# Designing an antibody against a HIT domain-containing protein

The target is a HIT domain-containing protein from Pseudomonadota.

Target sequence: MAWACAVCGFSLGKPIASLEASELCFVSDRRFPGRCVLTLREHATELFEASVTARQAFTEDMSRAARAIKLAVGAFKMNYEILGNADPHVHCHLIPRQLDEPNPRVPAWLHPQPQADLDEASARRIKDRIRELLDTGDKG

Starting antibody Fv, with heavy (HC) and light (LC) chains each numbered sequentially: VH: QVQLQQSGPELVRPGASVKISCKASGYNVKKSAINWVKQRPGQGLEWIGWILLNSGYTKYNEKFKGKATLTVDKSSSTAFMQLSSLTSEDSAVYFCATWTDTDEEYWGQGTTVTVSS VL: DIVMTQAAFSNPVTLGTSASISCRSSKSLDNENGNIVIYWYLQRPGQSPQLLIYRDSNRASGVPDRFSGSGSGTDFALRISRVEAEDVGVYYCGQISNGVRTFGTGTKLELK

This is the structural model for those sequences.
């Protein structure tokens, strides 16, 4: 189901799942297959302005989503980027990093190539795998 | 109770600027956005942009960049819209509207701007 | 940019019967086109718009259950069962995506 912030209308990416406090969405990015964005449902422009309950749940959602993404694509490391200079609504980019990418030990924003879409079949396969891994890990 | 109170009607000359206001009360204004909407006589609704009362962050319809400027006075929970270089096409009723954090919307009463020589 | 299109007038209806207001988007609103959310509004003569339906099919607070929203892809409808005199006005669909709001062109509901 599509979601956008009731206050500012913010949304980013294509839906994967609704978590405890967050919406998990897929961002097609050939540089980092499996890249997602996790958006806090409560409207806040800084983490410290979110309610304690929402902030805590956001962190747990982040951990659950990152684990599912890492397993789905076999990443050696997950990057977590909470910036917001252009879109202030609290969201976290979840970026899986691979040892065989061009510069695996530098920040994701230093990637030598521009963002380009991942092929449709790969994107669908990865999204489906992430959903599956979230379902099996949600028993906890 | 939630209220959006808009400033009164404006009669202005072509080429001038006008600034209208929208005062918000009765809910958590620190987590609210004020949207501005244009409606010309006998025509539909056009979204102009929004501003966050707490921070002053804005987003604009590209069509209205350069025409409309949104600002906020945080201490009075009042949003402002300035329209510049007015022409007869700017004659309209301008509404402000806000969502609450419960997905409810509230609309101001509208401010009529008439651009006439 | 997403364009939302409505016919300018509905078929005239008799009080107590049902009406349907149609809305078409220029892009499909399913998952493969991102997060696009549909709203419905009523504007009665001389009044500000009133939210009727939010997030596709949810009725806003205080809106009677005779109003319902439906649709998928590019085709959406607001259904009004048992039309009452107070339902006369202009109906707008609207969408929100990535913080950008777009209204439909508006459909006037007329009584016979």

All structures and binding outcomes here are computed rather than measured, so read them as predictions.

## Design 1

Problem: How does HC Ala33Met + HC Trp99Met affect the predicted favourability of binding?

Solution: It goes down, so the starting design remains the running best. Methionine adds bulk in CDR-H1 and replaces an aromatic ring in CDR-H3. Neither design can be placed reliably on the target, so contacts cannot explain the drop.

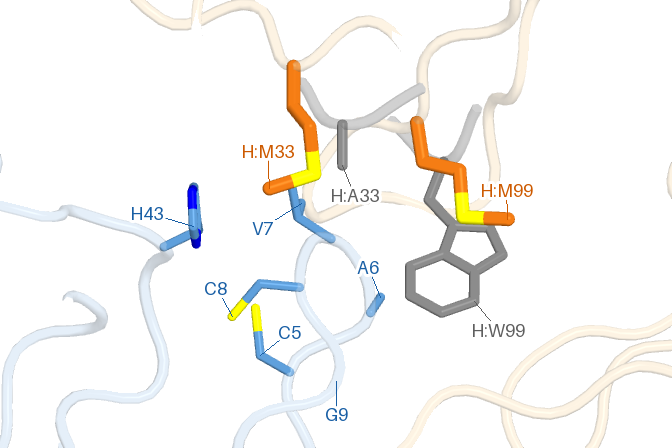
HC Ala33Met + HC Trp99Met near target Cys5 to Gly9 and His43, with old side chains gray, new ones orange and target residues blue. The close-ups each come from a single predicted structure, whose polar contacts are dashed; some don't hold up in repeat predictions, and the text doesn't count them.

## Design 2

Problem: Is the HC Asp101Gln + LC Asp56Glu variant predicted to bind less well than the running best?

Solution: No, far better, and both changes are kept. A definite binding position emerges, with HC Gln101 in CDR-H3 lying against target Val7, Glu42 and His43 and hydrogen-bonding to the His43 backbone. A neutral amide plausibly suits the neighbourhood of acidic Glu42 better than aspartate does. LC Glu56 in CDR-L2 makes no lasting contact, though its contribution cannot be separated out.

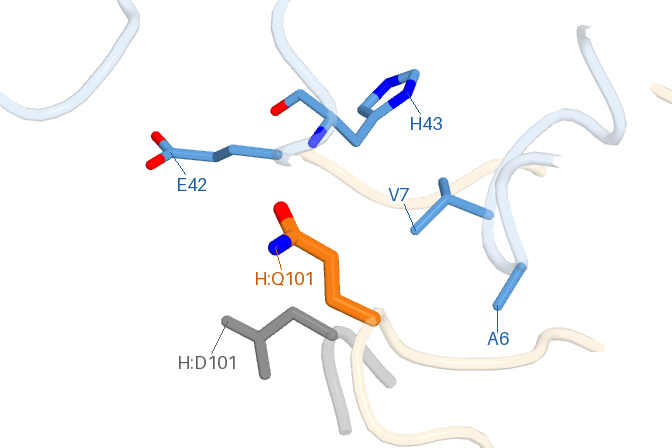
HC Asp101Gln with target Ala6, Val7, Glu42 and His43.

## Design 3

Problem: Does the LC Ile36Val + LC Asn98His variant bind more tightly in the model than the running best?

Solution: No; predicted binding is much weaker. LC Ile36 in CDR-L1 grazes target Ala2, and the backbone of LC Asn98 in CDR-L3 hydrogen-bonds to target Ser11. The variant has no dependable placement. Histidine's ring may disturb the loop, but either change could be responsible.

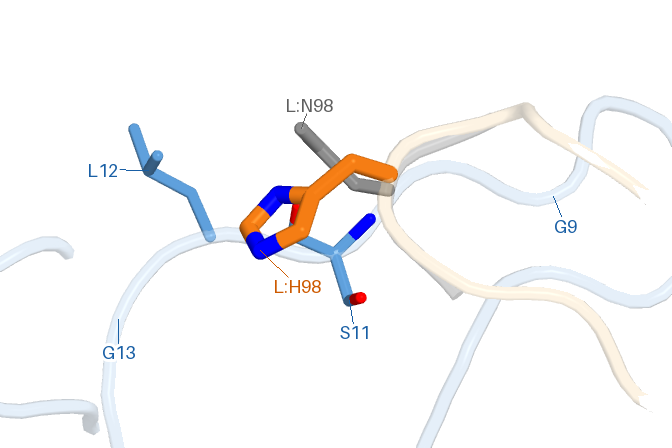
LC Asn98His overlaid on the earlier complex, with target Gly9, Ser11, Leu12 and Gly13.

## Design 4

Problem: What happens to predicted affinity with HC Leu52Asn + HC Asn54Val + LC Gly34Asn?

Solution: It falls sharply. In CDR-H2, HC Leu52 brushes target His43, Thr45 and Pro88, while HC Asn54 skims Thr45 and Glu49. LC Gly34 in CDR-L1 lightly meets target Gly13 to Pro15. Swapping the polar and hydrophobic positions in CDR-H2 may mismatch both, but the variant's position is too uncertain to tell.

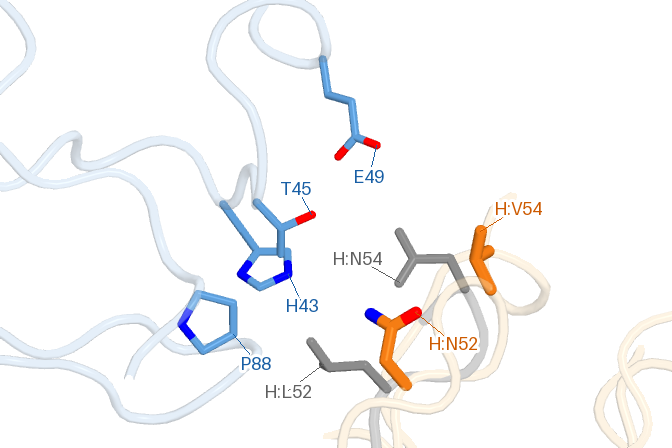
HC Leu52Asn + HC Asn54Val overlaid on the earlier complex, with target His43, Thr45, Glu49 and Pro88.

## Design 5

Problem: Should we expect HC Thr100Pro + LC Gly34Asn + LC Asn35Ile to weaken binding?

Solution: Yes, the predicted loss is large, with no clear binding position left. In the running best, LC Asn35 rests against target Ala2, Trp3, Ser11 and Pro15 and hydrogen-bonds to the Trp3 and Gly13 backbones, which an isoleucine side chain cannot do. Proline may also distort CDR-H3 where HC Thr100 grazes target Ala6 and Val7.

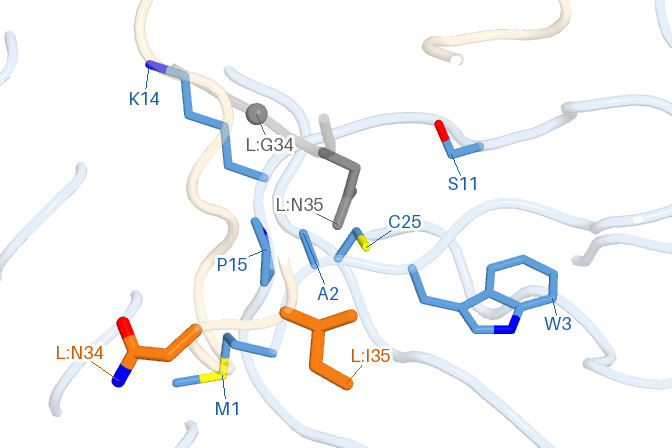
LC Gly34Asn + LC Asn35Ile overlaid on the earlier complex, with target Ala2, Trp3, Ser11, Lys14 and Pro15.

## Design 6

Problem: Is the HC Trp50Met + HC Gln101Tyr + LC Gly99Leu variant predicted to bind more tightly than the running best?

Solution: No, far more weakly, and its modelled placement is unreliable. All three original residues hydrogen-bond to the target's backbone: HC Trp50 in CDR-H2 at Cys8, HC Gln101 at His43, and LC Gly99 in CDR-L3 at Gly9. Methionine lacks tryptophan's ring NH and flat packing face, while tyrosine and leucine may be too bulky.

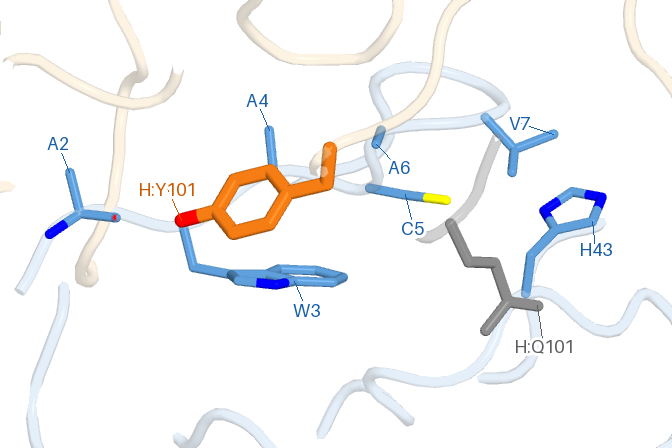
HC Gln101Tyr overlaid on the earlier complex, with target Ala2 to Val7 and His43.

## Design 7

Problem: How does the computed favourability of binding respond to LC Asn33Phe + LC Tyr39Phe + LC Arg55Glu?

Solution: It drops steeply. LC Asn33 and LC Tyr39 in CDR-L1 only brush target Lys14 and Ala6, respectively, whereas LC Arg55 in CDR-L2 hydrogen-bonds to the Ala4 backbone. Glutamate reverses the charge and cannot donate that bond, one possible reason the variant finds no settled position.

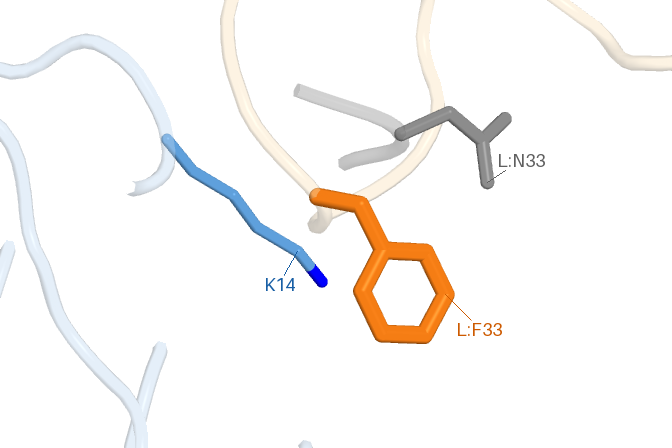
LC Asn33Phe overlaid on the earlier complex, with target Lys14.

## Design 8

Problem: Does the modelled HC Trp99Thr + LC Gly99Ser variant bind less well than the running best?

Solution: No, it is predicted to bind better and becomes the running best. HC Trp99 merely skims target Ala6 and Val7, while threonine sits snugly against Ala6, suggesting that a smaller residue fits better. LC Ser99 preserves the backbone-to-backbone bond with target Gly9. The gain comes although LC Arg101 loses its bond to the Ala6 backbone.

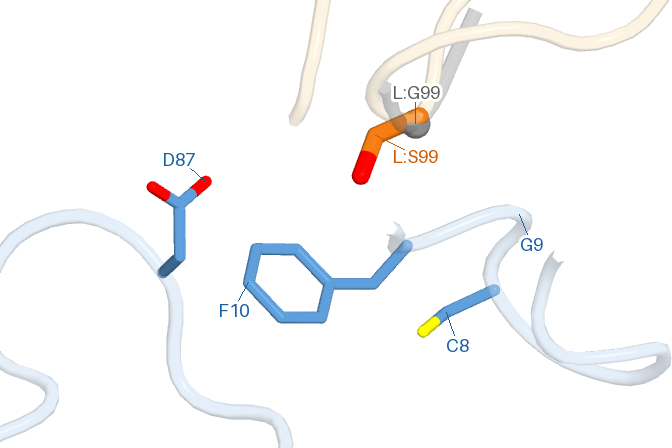
LC Gly99Ser with target Cys8, Gly9, Phe10 and Asp87.

## Design 9

Problem: Does HC Tyr57Phe + HC Thr100Leu + LC Asn35Ser tighten predicted binding?

Solution: Yes, and all three changes carry forward. HC Phe57 in CDR-H2 still rests on target Pro88 without the hydroxyl, and HC Leu100 still grazes Ala6 and Val7. The shorter LC Ser35 gives up asparagine's hydrogen bonds, and packing is lost between HC Gln101 and target His43 and between LC Val37 and target Ala4.

In exchange, HC Lys31 gains a salt bridge with target Glu42 and a bond to the His43 backbone, and HC Leu52 settles against Pro88. The benefit may therefore come from a shift across the interface.

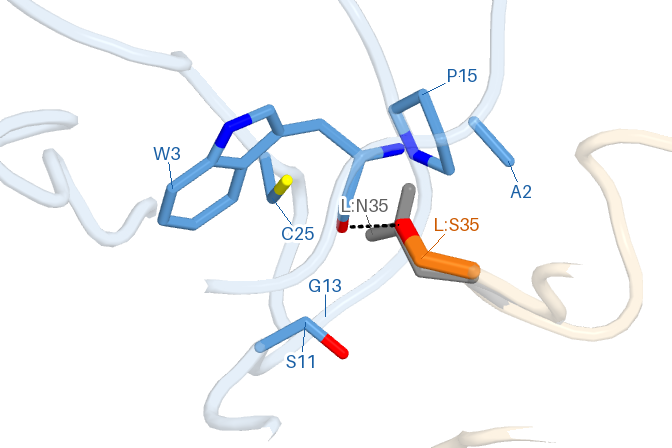
LC Asn35Ser with target Ala2, Trp3, Ser11, Gly13 and Pro15.

## Design 10

Problem: How is predicted affinity affected by HC Asp103Glu + LC Ser97Thr?

Solution: It is essentially unaffected, so neither change is kept. The longer HC Glu103 in CDR-H3 reaches target Ala6 more fully, while LC Thr97 in CDR-L3 loses a light contact with Gly9. LC Ser99 gains bonds to the target's Cys8 and Phe10 backbones, but LC Arg55 loses its bond to Ala4. These effects may cancel.

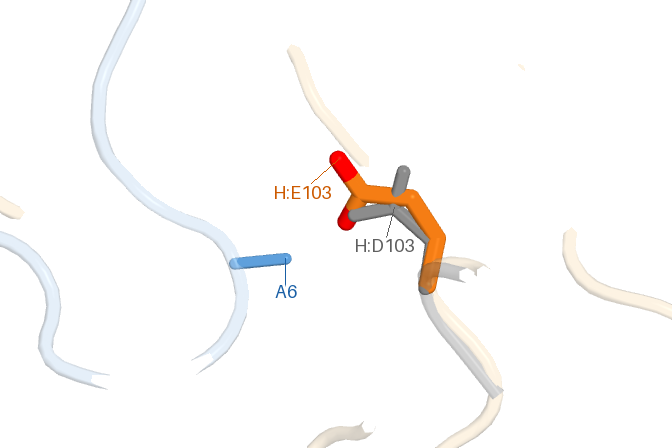
HC Asp103Glu with target Ala6.

## Design 11

Problem: Is the LC Asn31Asp + LC Arg55Met variant expected to bind less well than the running best?

Solution: Yes, much less well. LC Asp31 in CDR-L1 trades packing against target Pro15 for a bond from its own backbone to Lys14. LC Met55 lies against target Trp3 but cannot supply arginine's bond to Ala4. Despite other CDR-L1 gains, the HC loses hydrogen bonds to target Arg41, His43 and Thr45, so these LC changes may unsettle both chains.

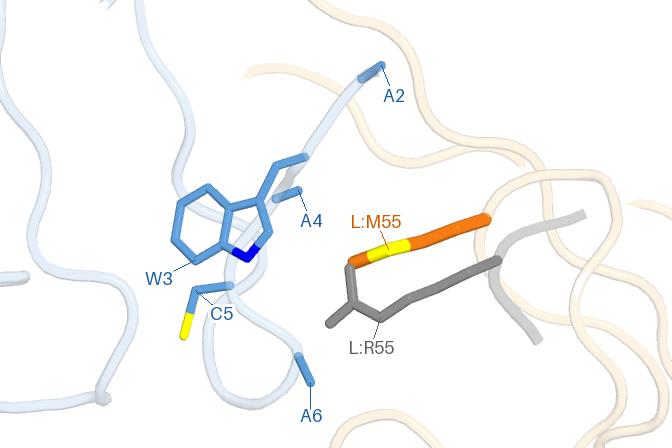
LC Arg55Met with target Ala2 to Ala6.

## Design 12

Problem: Does the LC Arg55Lys + LC Ile96Ala variant hold the target more tightly in the model?

Solution: No; predicted binding is far weaker. Lysine stays positive but loses the bond to target Ala4, hinting that arginine's reach and shape matter beyond charge. Alanine also removes the CDR-L3 packing against target Gly9, and contacts with Pro15, Thr45 and Pro88 are lost elsewhere. Neither change can be blamed alone.

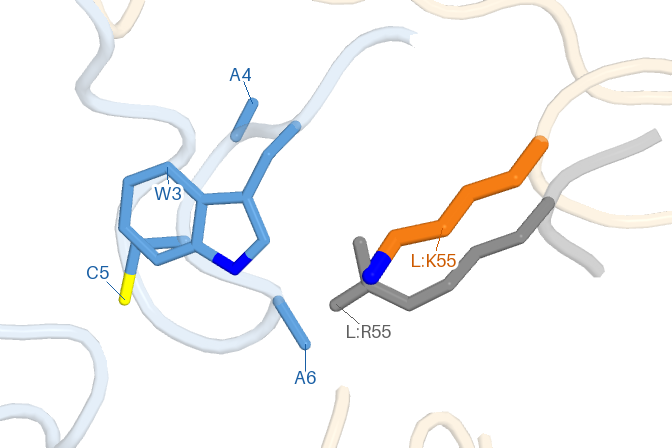
LC Arg55Lys with target Trp3 to Ala6.

## Design 13

Problem: What does HC Glu104Asp + LC Leu29Thr + LC Ser57Thr do to the predicted favourability of binding?

Solution: It stays about the same, and the running best stands. These positions, in CDR-H3, CDR-L1 and CDR-L2, have no persistent target contact before or after. HC Leu52 loses its packing against target Pro88 and HC Asn54 its bond to Thr45, apparently at little cost.

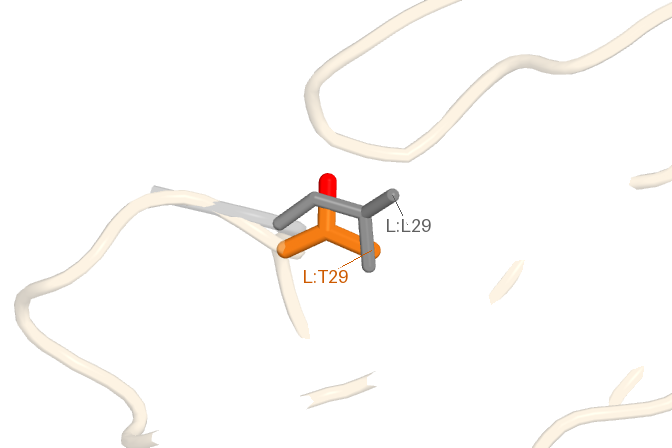
LC Leu29Thr, with no target residue near enough to draw.

## Design 14

Problem: Is the LC Leu29Thr + LC Gly34Ile + LC Ile96Val variant predicted to bind less well than the running best?

Solution: No, better, and it becomes the running best. LC Thr29 and LC Ile34 both bond to target Lys14 through their backbones, so their side chains may act by shaping CDR-L1. LC Val96, still branched and hydrophobic, retains the packing against target Gly9 that alanine loses. HC Thr99 shifts from target Ala6 to Val7, bonding to its backbone, and HC Leu52 shifts from Pro88 to His43.

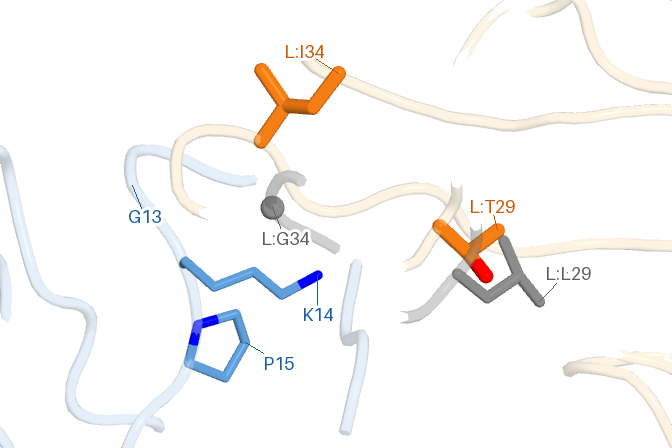
LC Leu29Thr + LC Gly34Ile with target Gly13, Lys14 and Pro15.

## Design 15

Problem: Does the modelled HC Ser32Ala + HC Ala33Pro + HC Gln101Ser variant bind more tightly than the running best?

Solution: No; predicted binding is weaker. In CDR-H1, HC Ala32 still brushes target Val7, and HC Pro33 extends its packing to Cys8. However, HC Ser101 loses glutamine's contacts with target Glu42 and His43, probably because it is too short, and HC Lys31 loses its salt bridge. These losses may outweigh the added packing.

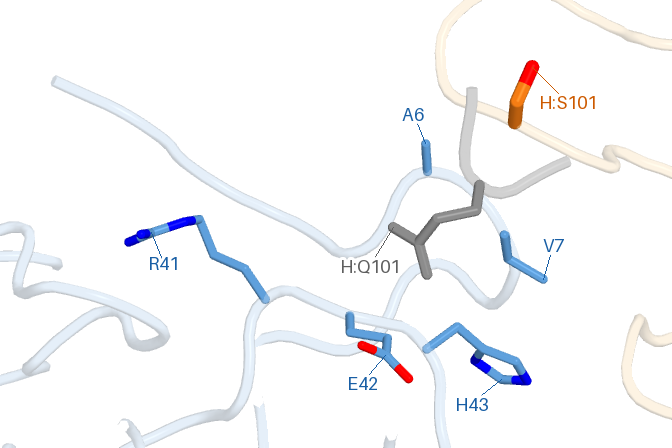
HC Gln101Ser with target Ala6, Val7 and Arg41 to His43.

## What this target wants from a binder

Design 14 is the best overall, with far better predicted binding than the start. It combines the changes from designs 2, 8, 9 and 14.

Final sequence: VH: QVQLQQSGPELVRPGASVKISCKASGYNVKKSAINWVKQRPGQGLEWIGWILLNSGFTKYNEKFKGKATLTVDKSSSTAFMQLSSLTSEDSAVYFCATTLQTDEEYWGQGTTVTVSS VL: DIVMTQAAFSNPVTLGTSASISCRSSKSTDNENISIVIYWYLQRPGQSPQLLIYRESNRASGVPDRFSGSGSGTDFALRISRVEAEDVGVYYCGQVSNSVRTFGTGTKLELK

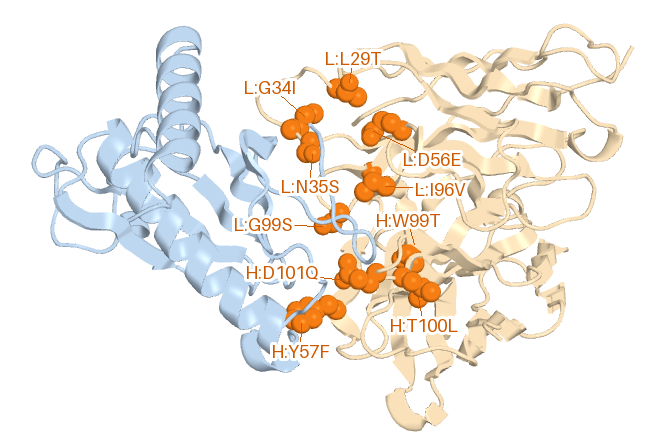
The final complex, with the target pale blue, the binder pale orange and side chains that differ from the start as orange spheres.

The predictions favour hydrogen bonds to the backbone of the target's N-terminal loop: LC Ser35 to Trp3, LC Arg55 to Ala4, HC Thr99 to Val7, HC Trp50 to Cys8 and the LC Ser99 backbone to Gly9. Compact hydrophobic residues fit alongside, with LC Val37 against target Ala2 to Ala4, HC Ala33 against Val7 and LC Val96 against Gly9.

At target Glu42 and His43, they favour positive HC Lys31, the long neutral amide of HC Gln101 and hydrophobic HC Leu52. Aromatic HC Phe57 covers target Pro88, the CDR-L1 backbone engages Lys14, and acidic LC Glu32 pairs with Lys127.

The predictions argue against replacing LC Arg55, HC Trp50 or HC Gln101, trimming LC position 96 to alanine, or putting proline at HC position 33 or 100. Each of these changes is tested only alongside others, so the cautions remain inferences.